Designing a minibinder for an oomycete SWIM-type protein

A phenylalanine sits in a loop of our target, with a histidine and a tyrosine close behind. The target is a SWIM-type domain-containing protein from Oomycota, possibly just one domain of it, and the binder is an 89-residue helical minibinder.

Target sequence: MTDALGASVLRHVLQDVKAHGGAFTETHGHLLATLSEADLQLLQSASELVERRTVTKVTAVPSGRVFFRINSLNQFHQHQHSDSFDTSMESSSGPSYYNCFDHYCSCVTFHQTTVMDPSAMCKHMVALLLADASGKCVAMTIQDVDLPKMLGPAAPDQTY

Starting binder: NEKEEEELIIIIYEIMYTASELSYLMRKYKKGEMNEEEEKEFIDFYYLYMKLLKKLEKKNNEKAKETLELDEKYAKAVIKIYERLKKKR

This is the structural model for those sequences.
Amino acid sequence: MTDALGASVLRHVLQDVKAHGGAFTETHGHLLATLSEADLQLLQSASELVERRTVTKVTAVPSGRVFFRINSLNQFHQHQHSDSFDTSMESSSGPSYYNCFDHYCSCVTFHQTTVMDPSAMCKHMVALLLADASGKCVAMTIQDVDLPKMLGPAAPDQTY
Amino acid sequence: NEKEEEELIIIIYEIMYTASELSYLMRKYKKGEMNEEEEKEFIDFYYLYMKLLKKLEKKNNEKAKETLELDEKYAKAVIKIYERLKKKR
């Protein structure tokens, strides 16, 4: 999660980057340099989510309903580093993906912080803003009739 | 049964979407930047959010219960701001 000043800086920079075609300027770099070490590490984590193409913008037609799906990187890290690591983490984990919106996320971190600070962002919200601003969302269009299937529980839970 | 699960998932989507709109307005409120139009929008989204939560409670379903538990603290924060706006008026 961000602090309030870091959230404000990130929102301002990323909104401006989006408005101007996805390019970062020297001024953006100066503003980002004011972030705390914790917020910079959060931005780095969000950047990994974006670069790995884990952020999908889903649009349902004809309703125009939109949501963002963000896949967990724990599975990618587990597969890259160790097979034994994968078995212990997966048995106790929550969802393999998160549903995210411009100002809301389904993750526990969001719900733990919003009561205290509505300005705070979890890493998923930062990743959403970053992917949207830089044009690195995976785009997906579905029919409205398919929306419940898309939003349902993770595939293993749905099969049971 | 399948139709009931699909209806449930749509309700959950609408809750998340509505909560997103409320979160934006809550941020404006905390900054002292909420104007009269935004106060009106907050009240409209508040009633919708509460209506959707009541629909979810009636489902008597494990996914519905999980969603209600997840949003419990969030819903309390929304209610607190609504009550402050009503006192102002």
């Amino acid at each position: 999660m961000t602090d309030a000043l870091g959230a404000s800086v990130l929102r301002h920079v990323l909104q401006d980057v989006k408005a101007h075609g996805g390019a970062f300027t020297e001024t953006h770099g100066h503003l980002l340099a004011t972030l705390s070490e914790a917020d910079l590490q959060l931005l780095q984590s969000a950047s990994e989510l974006v670069e790995r193409r884990t952020v999908t913008k889903v649009t349902a037609v004809p309703s125009g309903r939109v949501f963002f799906r963000i896949n967990s990187l724990n599975q990618f890290h587990q597969h890259q580093h160790s097979d034994s690591f994968d078995t212990s983490m997966e048995s106790s984990s929550g969802p393999s993906y998160y549903n995210c919106f411009d100002h809301y996320c389904s993750c526990v971190t969001f719900h733990q912080t919003t009561v205290m600070d509505p300005s705070a962002m979890c890493k998923h919200m930062v990743a959403l803003l970053l992917a949207d601003a830089s044009g690195k969302c995976v785009a997906m269009t579905i029919q409205d009739v398919d929306l419940p299937k898309m939003l349902g529980p993770a595939a293993p839970d749905q099969t049971y | 049964n399948e139709k009931e699960e699909e209806e449930l998932i749509i309700i959950i989507y609408e809750i998340m979407y509505t909560a997103s709109e409320l979160s934006y307005l809550m941020r404006k409120y905390k900054k002292g930047e909420m104007n009269e139009e935004e106060e009106k929008e907050f009240i409209d989204f508040y009633y919708l959010y509460m209506k959707l939560l009541k629909k979810l409670e009636k489902k008597n379903n494990e996914k519905a219960k999980e969603t209600l538990e997840l949003d419990e603290k969030y819903a309390k924060a929304v209610i607190k701001i609504y009550e402050r706006l009503k006192k102002k008026r």

Every structure and outcome here is computed, not measured. Each round mutates the binder and compares it with the reference, the best design so far. Mutations come in pairs, so explanations are inferences.

Round 1. Is Tyr13Asn + Leu70Phe an upgrade? Tyr13, on binder helix 1, rests against target Arg65, Phe67, Phe101 and Leu151 and hydrogen-bonds to the Val66 backbone. Leu70, on helix 3, touches target His111. Result: no, a large predicted downgrade. No reliable pose emerges. Asparagine probably cannot fill the ring's space, though Phe70 may contribute.

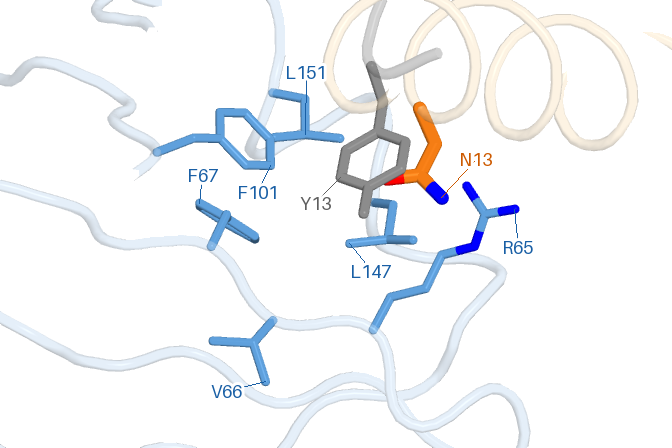
Tyr13Asn near Arg65, Val66, Phe67 and Phe101, with the old side chain gray, the new one orange and target residues blue. The close-ups each come from a single predicted structure, whose polar contacts are dashed; the text follows the consensus of the predictions, so the two can differ.

Round 2. Does Glu14Phe + Arg27Lys improve binding over the reference? On helix 1, Glu14 forms a salt bridge with target Arg65. Arg27 lies against target Arg11, Pro118 and Ser119 and hydrogen-bonds to His103. Result: no, predicted binding declines sharply. The binder cannot be placed with confidence. Lysine keeps its position positive while phenylalanine cannot form a salt bridge, making Glu14Phe the likelier cause.

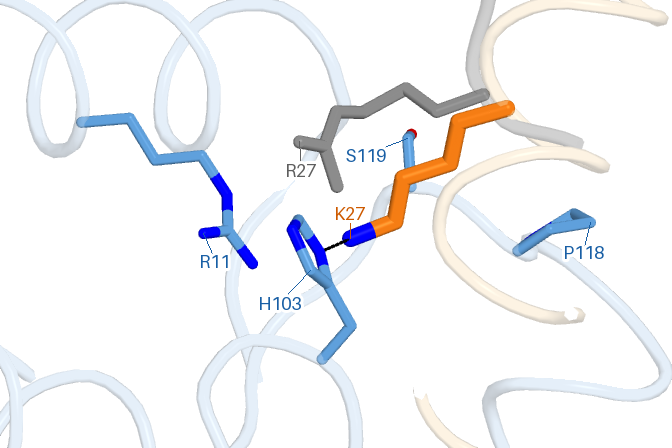
Arg27Lys with target Arg11, His103, Pro118 and Ser119.

Round 3. Is Ile10Asp + Met26Gln an upgrade over the reference? Both lie on helix 1, Ile10 against target Leu147 and Pro148, and Met26 against Pro118. Result: no, it's a steep downgrade in the prediction. The bound arrangement is uncertain. Both mutations put polar groups against greasy surfaces, and burying aspartate's charge is probably especially costly.

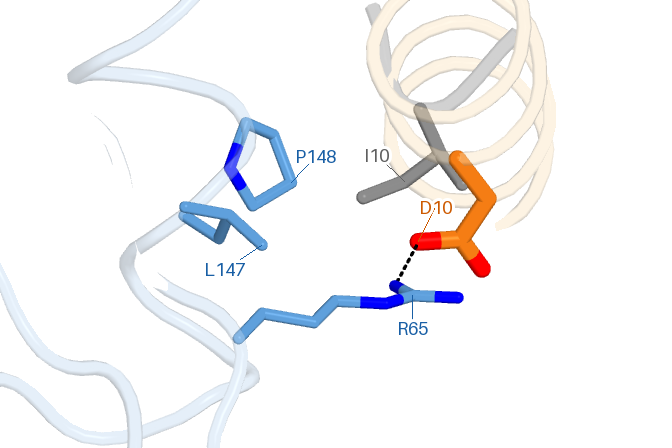
Ile10Asp with target Arg65, Leu147 and Pro148.

Round 4. Which way does binding move with Ile10Met + Lys63Tyr? Ile10 covers target Leu147 and Pro148, while Lys63 on helix 3 meets Pro153. Result: upward, as predicted binding improves. Met10 keeps isoleucine's partners and also reaches Arg65, and Tyr63 stays against Pro153. A longer, flexible hydrophobic chain and a ring beside proline could each help. This becomes the reference.

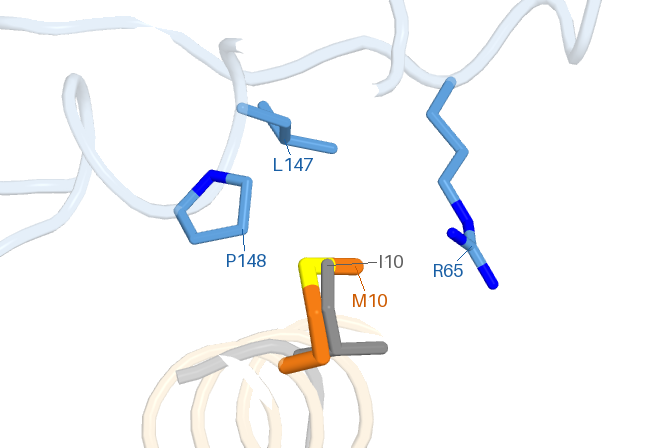
Ile10Met with target Arg65, Leu147 and Pro148.

Round 5. How does Ser20Asn + Glu69Lys affect the favourability of binding? Ser20, midway along helix 1, touches target Phe101 and His103 and hydrogen-bonds to the His103 backbone. Glu69, on helix 3, has no lasting partner. Result: it goes down in the model. Asn20 adds hydrogen bonds to target Asp102 and the Tyr104 backbone, and Lys69 remains unengaged, but binder Tyr17 loses Phe101. The larger residue may nudge the helix away, outweighing its extra bonds.

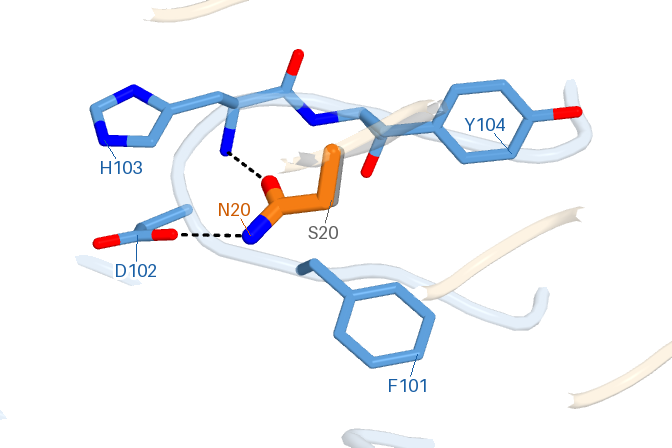
Ser20Asn with target Phe101, Asp102, His103 and Tyr104.

Round 6. How would binding shift with Met16Leu + Asp71Leu? Met16 on helix 1 contacts target Asn99, Phe101 and Tyr104. Asp71 on helix 3 hydrogen-bonds to Tyr104 and His111. Result: it is predicted to hold about level, so the reference stays. Leu16 keeps the aromatic partners, Leu71 leans on Tyr104, and binder Ser20 gains a hydrogen bond to the target's Asp102 backbone. Asp71's bonds appear replaceable.

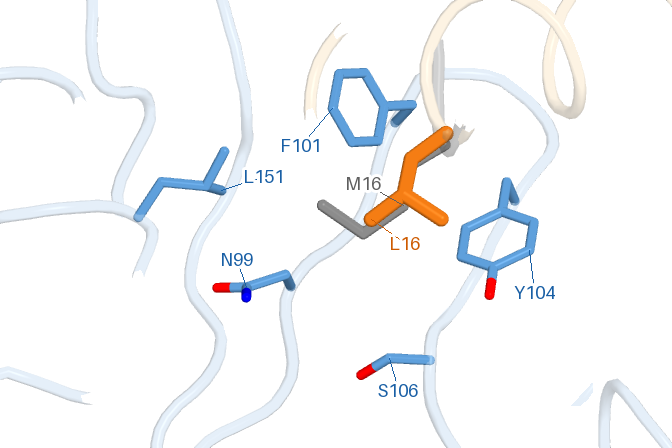
Met16Leu with target Asn99, Phe101 and Tyr104.

Round 7. Is Ala19Tyr + Asp71Asn an upgrade? Ala19 on helix 1 touches only target Tyr104, which Asp71 hydrogen-bonds along with His111. Result: yes, a predicted upgrade. Tyr19 spans target Tyr104, Phe110 and His111, while Asn71 has no stable contact and binder Tyr74 loses Phe110. The new ring plausibly fills an aromatic corner that alanine leaves open, although removing the charge at 71 may also help. This is the new reference.

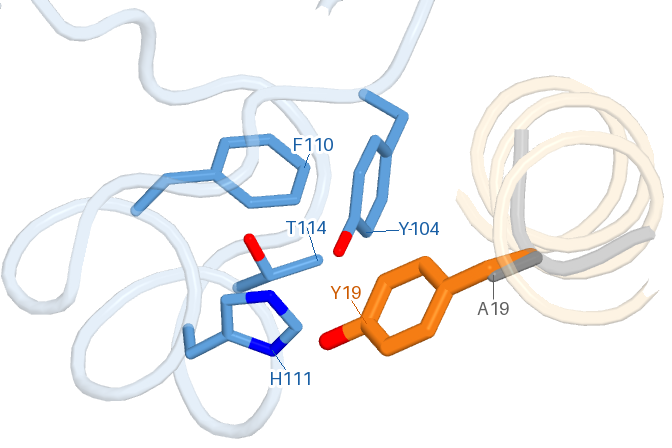
Ala19Tyr with target Tyr104, Phe110 and His111.

Round 8. Does Glu6Arg + Met26Ala bind better than the reference? Toward opposite ends of helix 1, Glu6 touches target Pro148 and Met26 touches Pro118. Result: no, predicted binding is on a par. Both replacements keep their proline contacts despite a charge reversal and a much shorter side chain, suggesting tolerant edges. Neither is kept.

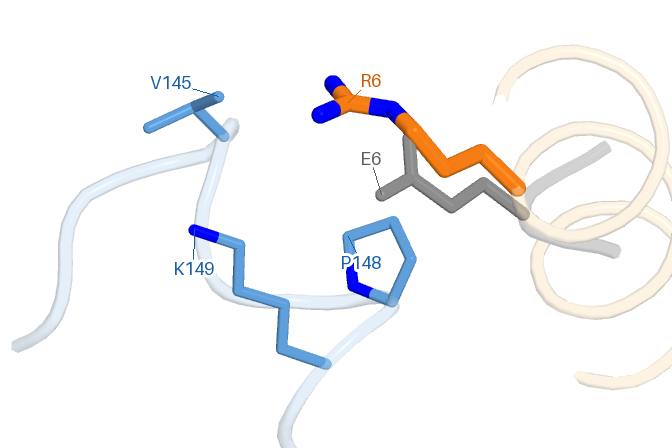
Glu6Arg with target Val145, Pro148 and Lys149.

Round 9. Is Ser20Gln + Leu70Arg a step up from the reference? Ser20 bonds to the target's His103 backbone beside Phe101, and Leu70 rests on His111. Result: no, it's a big predicted step down. Gln20 touches Phe101, His103 and Tyr104 but lacks the hydrogen bond, and Arg70 still meets His111. Binder Ser23 loses target His103, and binder Arg27 loses Pro118. As with asparagine, bulk at 20 may lift the helix, though Arg70 could share the blame.

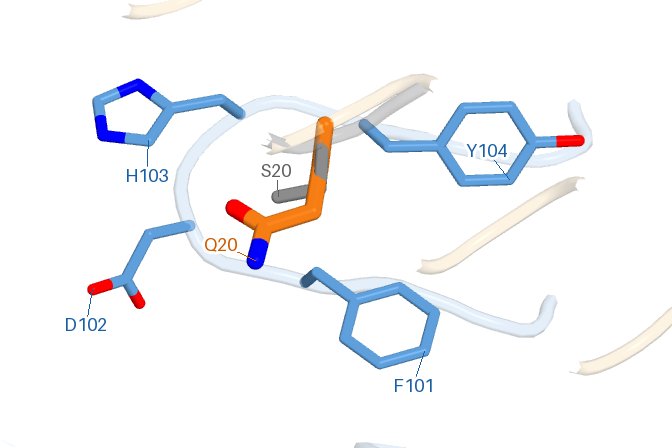
Ser20Gln with target Phe101, Asp102, His103 and Tyr104.

Round 10. In which direction does Met10Ser + Tyr13Phe move binding? Met10 touches target Arg65, Leu147 and Pro148, and Tyr13 hydrogen-bonds to the Val66 backbone from its largely hydrophobic niche. Result: downward, as predicted binding deteriorates badly. Ser10 makes no persistent contact. Phe13 keeps the ring's neighbours but has no hydroxyl for Val66. Either loss could be responsible.

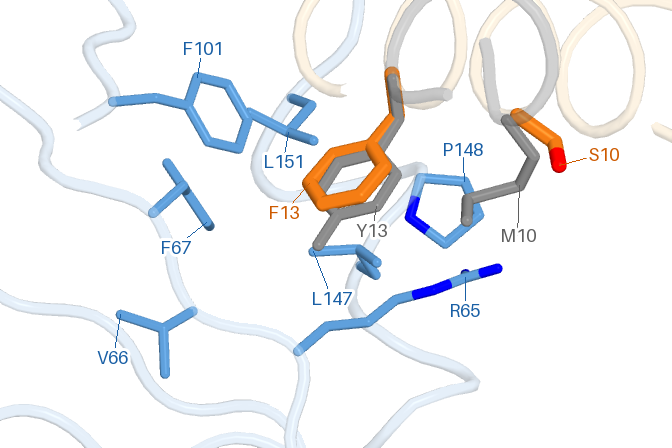
Met10Ser + Tyr13Phe with target Arg65, Val66, Phe67, Leu147 and Pro148.

Round 11. What does Tyr17Arg + Tyr19His do to the favourability of binding? On helix 1, Tyr17 touches target Phe101, and Tyr19 meets Tyr104, Phe110 and His111. Result: it is essentially unaffected in the model. Arg17 still reaches Phe101, and His19 holds Tyr104 and Phe110 while giving up His111. A smaller ring seems sufficient at 19. The reference stands.

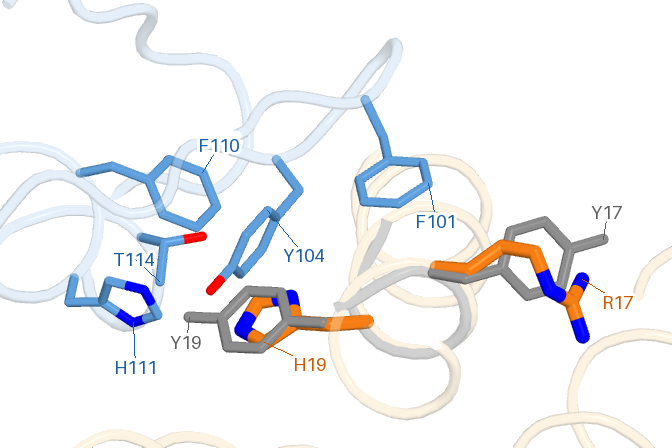
Tyr17Arg + Tyr19His with target Phe101, Tyr104, Phe110 and His111.

Round 12. How would binding respond to Tyr24Phe + Lys73Trp? Tyr24 on helix 1 lies against target His103, and Lys73 on helix 3 against Val115. Result: it is not expected to shift much, and the pair is dropped. Both contacts survive, so Tyr24's hydroxyl looks optional. Binder Ser23 loses its hydrogen bond to the His103 backbone, as it also does in round 11, apparently at little cost.

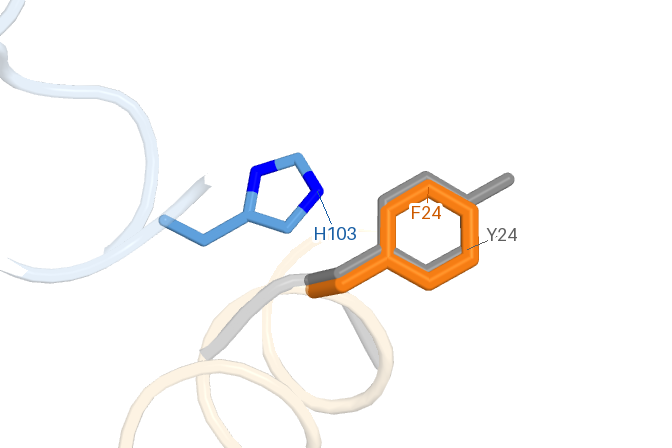
Tyr24Phe with target His103.

Round 13. Is Met10Asp + Glu14Thr an upgrade? Met10 covers target Leu147, Pro148 and Arg65, and Glu14 pairs with that arginine's charge. Result: no, a major predicted downgrade. Asp10 takes over the salt bridge but abandons Leu147 and Pro148, while Thr14 has no regular partner. Relocating the charge seemingly cannot make up for the lost hydrophobic cover.

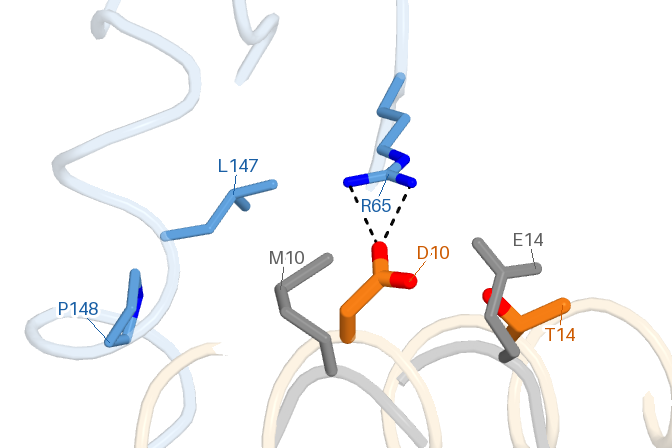
Met10Asp + Glu14Thr with target Arg65, Leu147 and Pro148.

Round 14. Does Ile9Trp + Ala77Tyr improve on the reference? Ile9 on helix 1 contacts target Pro148, Leu151 and Gly152, while Ala77 on helix 3 only grazes Val115. Result: no, predicted binding is about equal. Trp9 extends to Pro153 and Tyr77 settles against Val115. The contacts don't explain why the added surface brings no gain. The reference is unchanged.

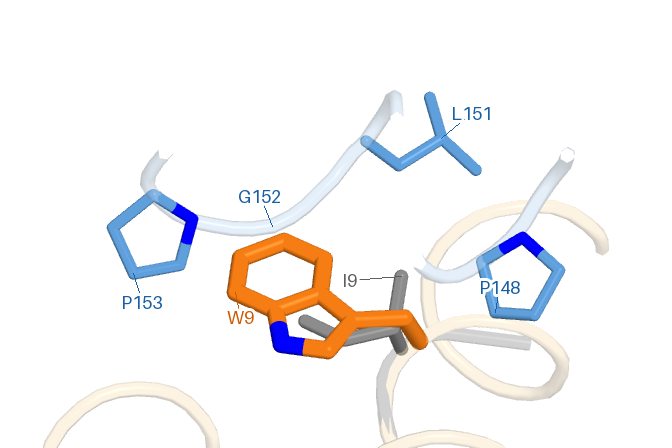
Ile9Trp with target Pro148, Leu151, Gly152 and Pro153.

Round 15. Is Tyr13Asp + Ser20His an upgrade for binding? Tyr13 sits among target Arg65, Phe67, Phe101 and Leu151, bonded to the Val66 backbone, and Ser20 bonds to the His103 backbone. Result: no, it's a severe predicted downgrade. The model finds no convincing pose. A charge in the hydrophobic niche and a ring in serine's small space could each be disruptive.

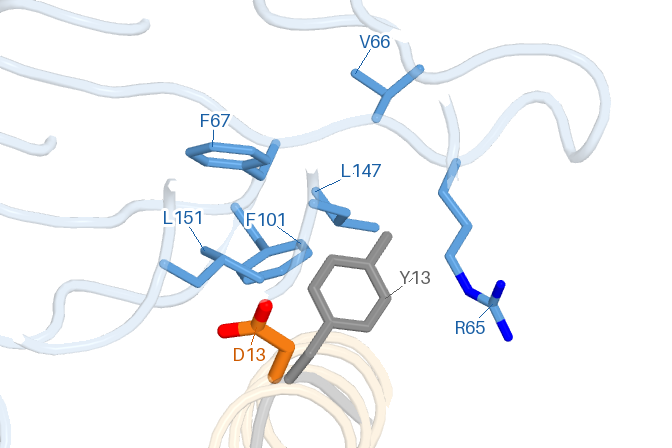
Tyr13Asp, laid onto the earlier design's pose, with target Arg65, Val66, Phe67 and Phe101.

The best design is the round 7 reference, carrying Ile10Met + Ala19Tyr + Lys63Tyr + Asp71Asn. It is predicted to bind far better than the starting binder, with a confidently modelled interface.

Final binder: NEKEEEELIMIIYEIMYTYSELSYLMRKYKKGEMNEEEEKEFIDFYYLYMKLLKKLEKKNNEYAKETLELNEKYAKAVIKIYERLKKKR

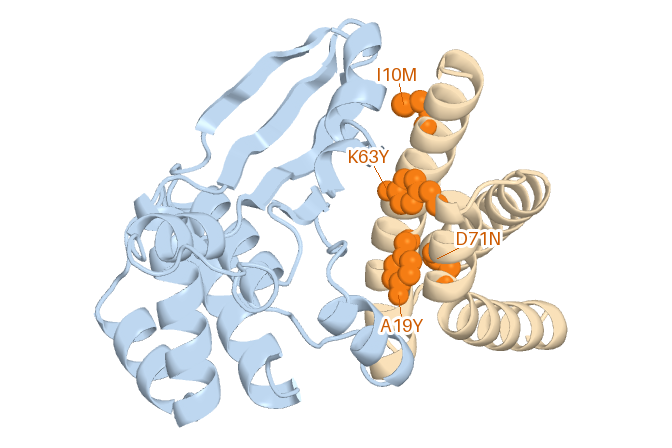
The final complex, with the target pale blue, the binder pale orange and side chains that differ from the start as orange spheres.

So what does this target want? The predictions favor an interface carried by binder helix 1. They favor a hydrophobic chain such as methionine at 10, over target Leu147 and Pro148, and tyrosine at 13, with its ring by Phe67 and Phe101 and its hydroxyl at Val66. Glutamate at 14 pairs with target Arg65, a ring at 19 meets Tyr104 and Phe110, and a small serine at 20 fits against the His103 backbone. On helix 3, the best design has tyrosine at 63 and keeps leucine at 70, though neither is tested alone.

Binder positions 6, 9, 16, 17, 24, 26, 71, 73 and 77 each tolerate at least one substitution. The predictions argue against short polar or charged residues at 10 and 13, removing the acid at 14, and enlarging 20, even when that adds hydrogen bonds.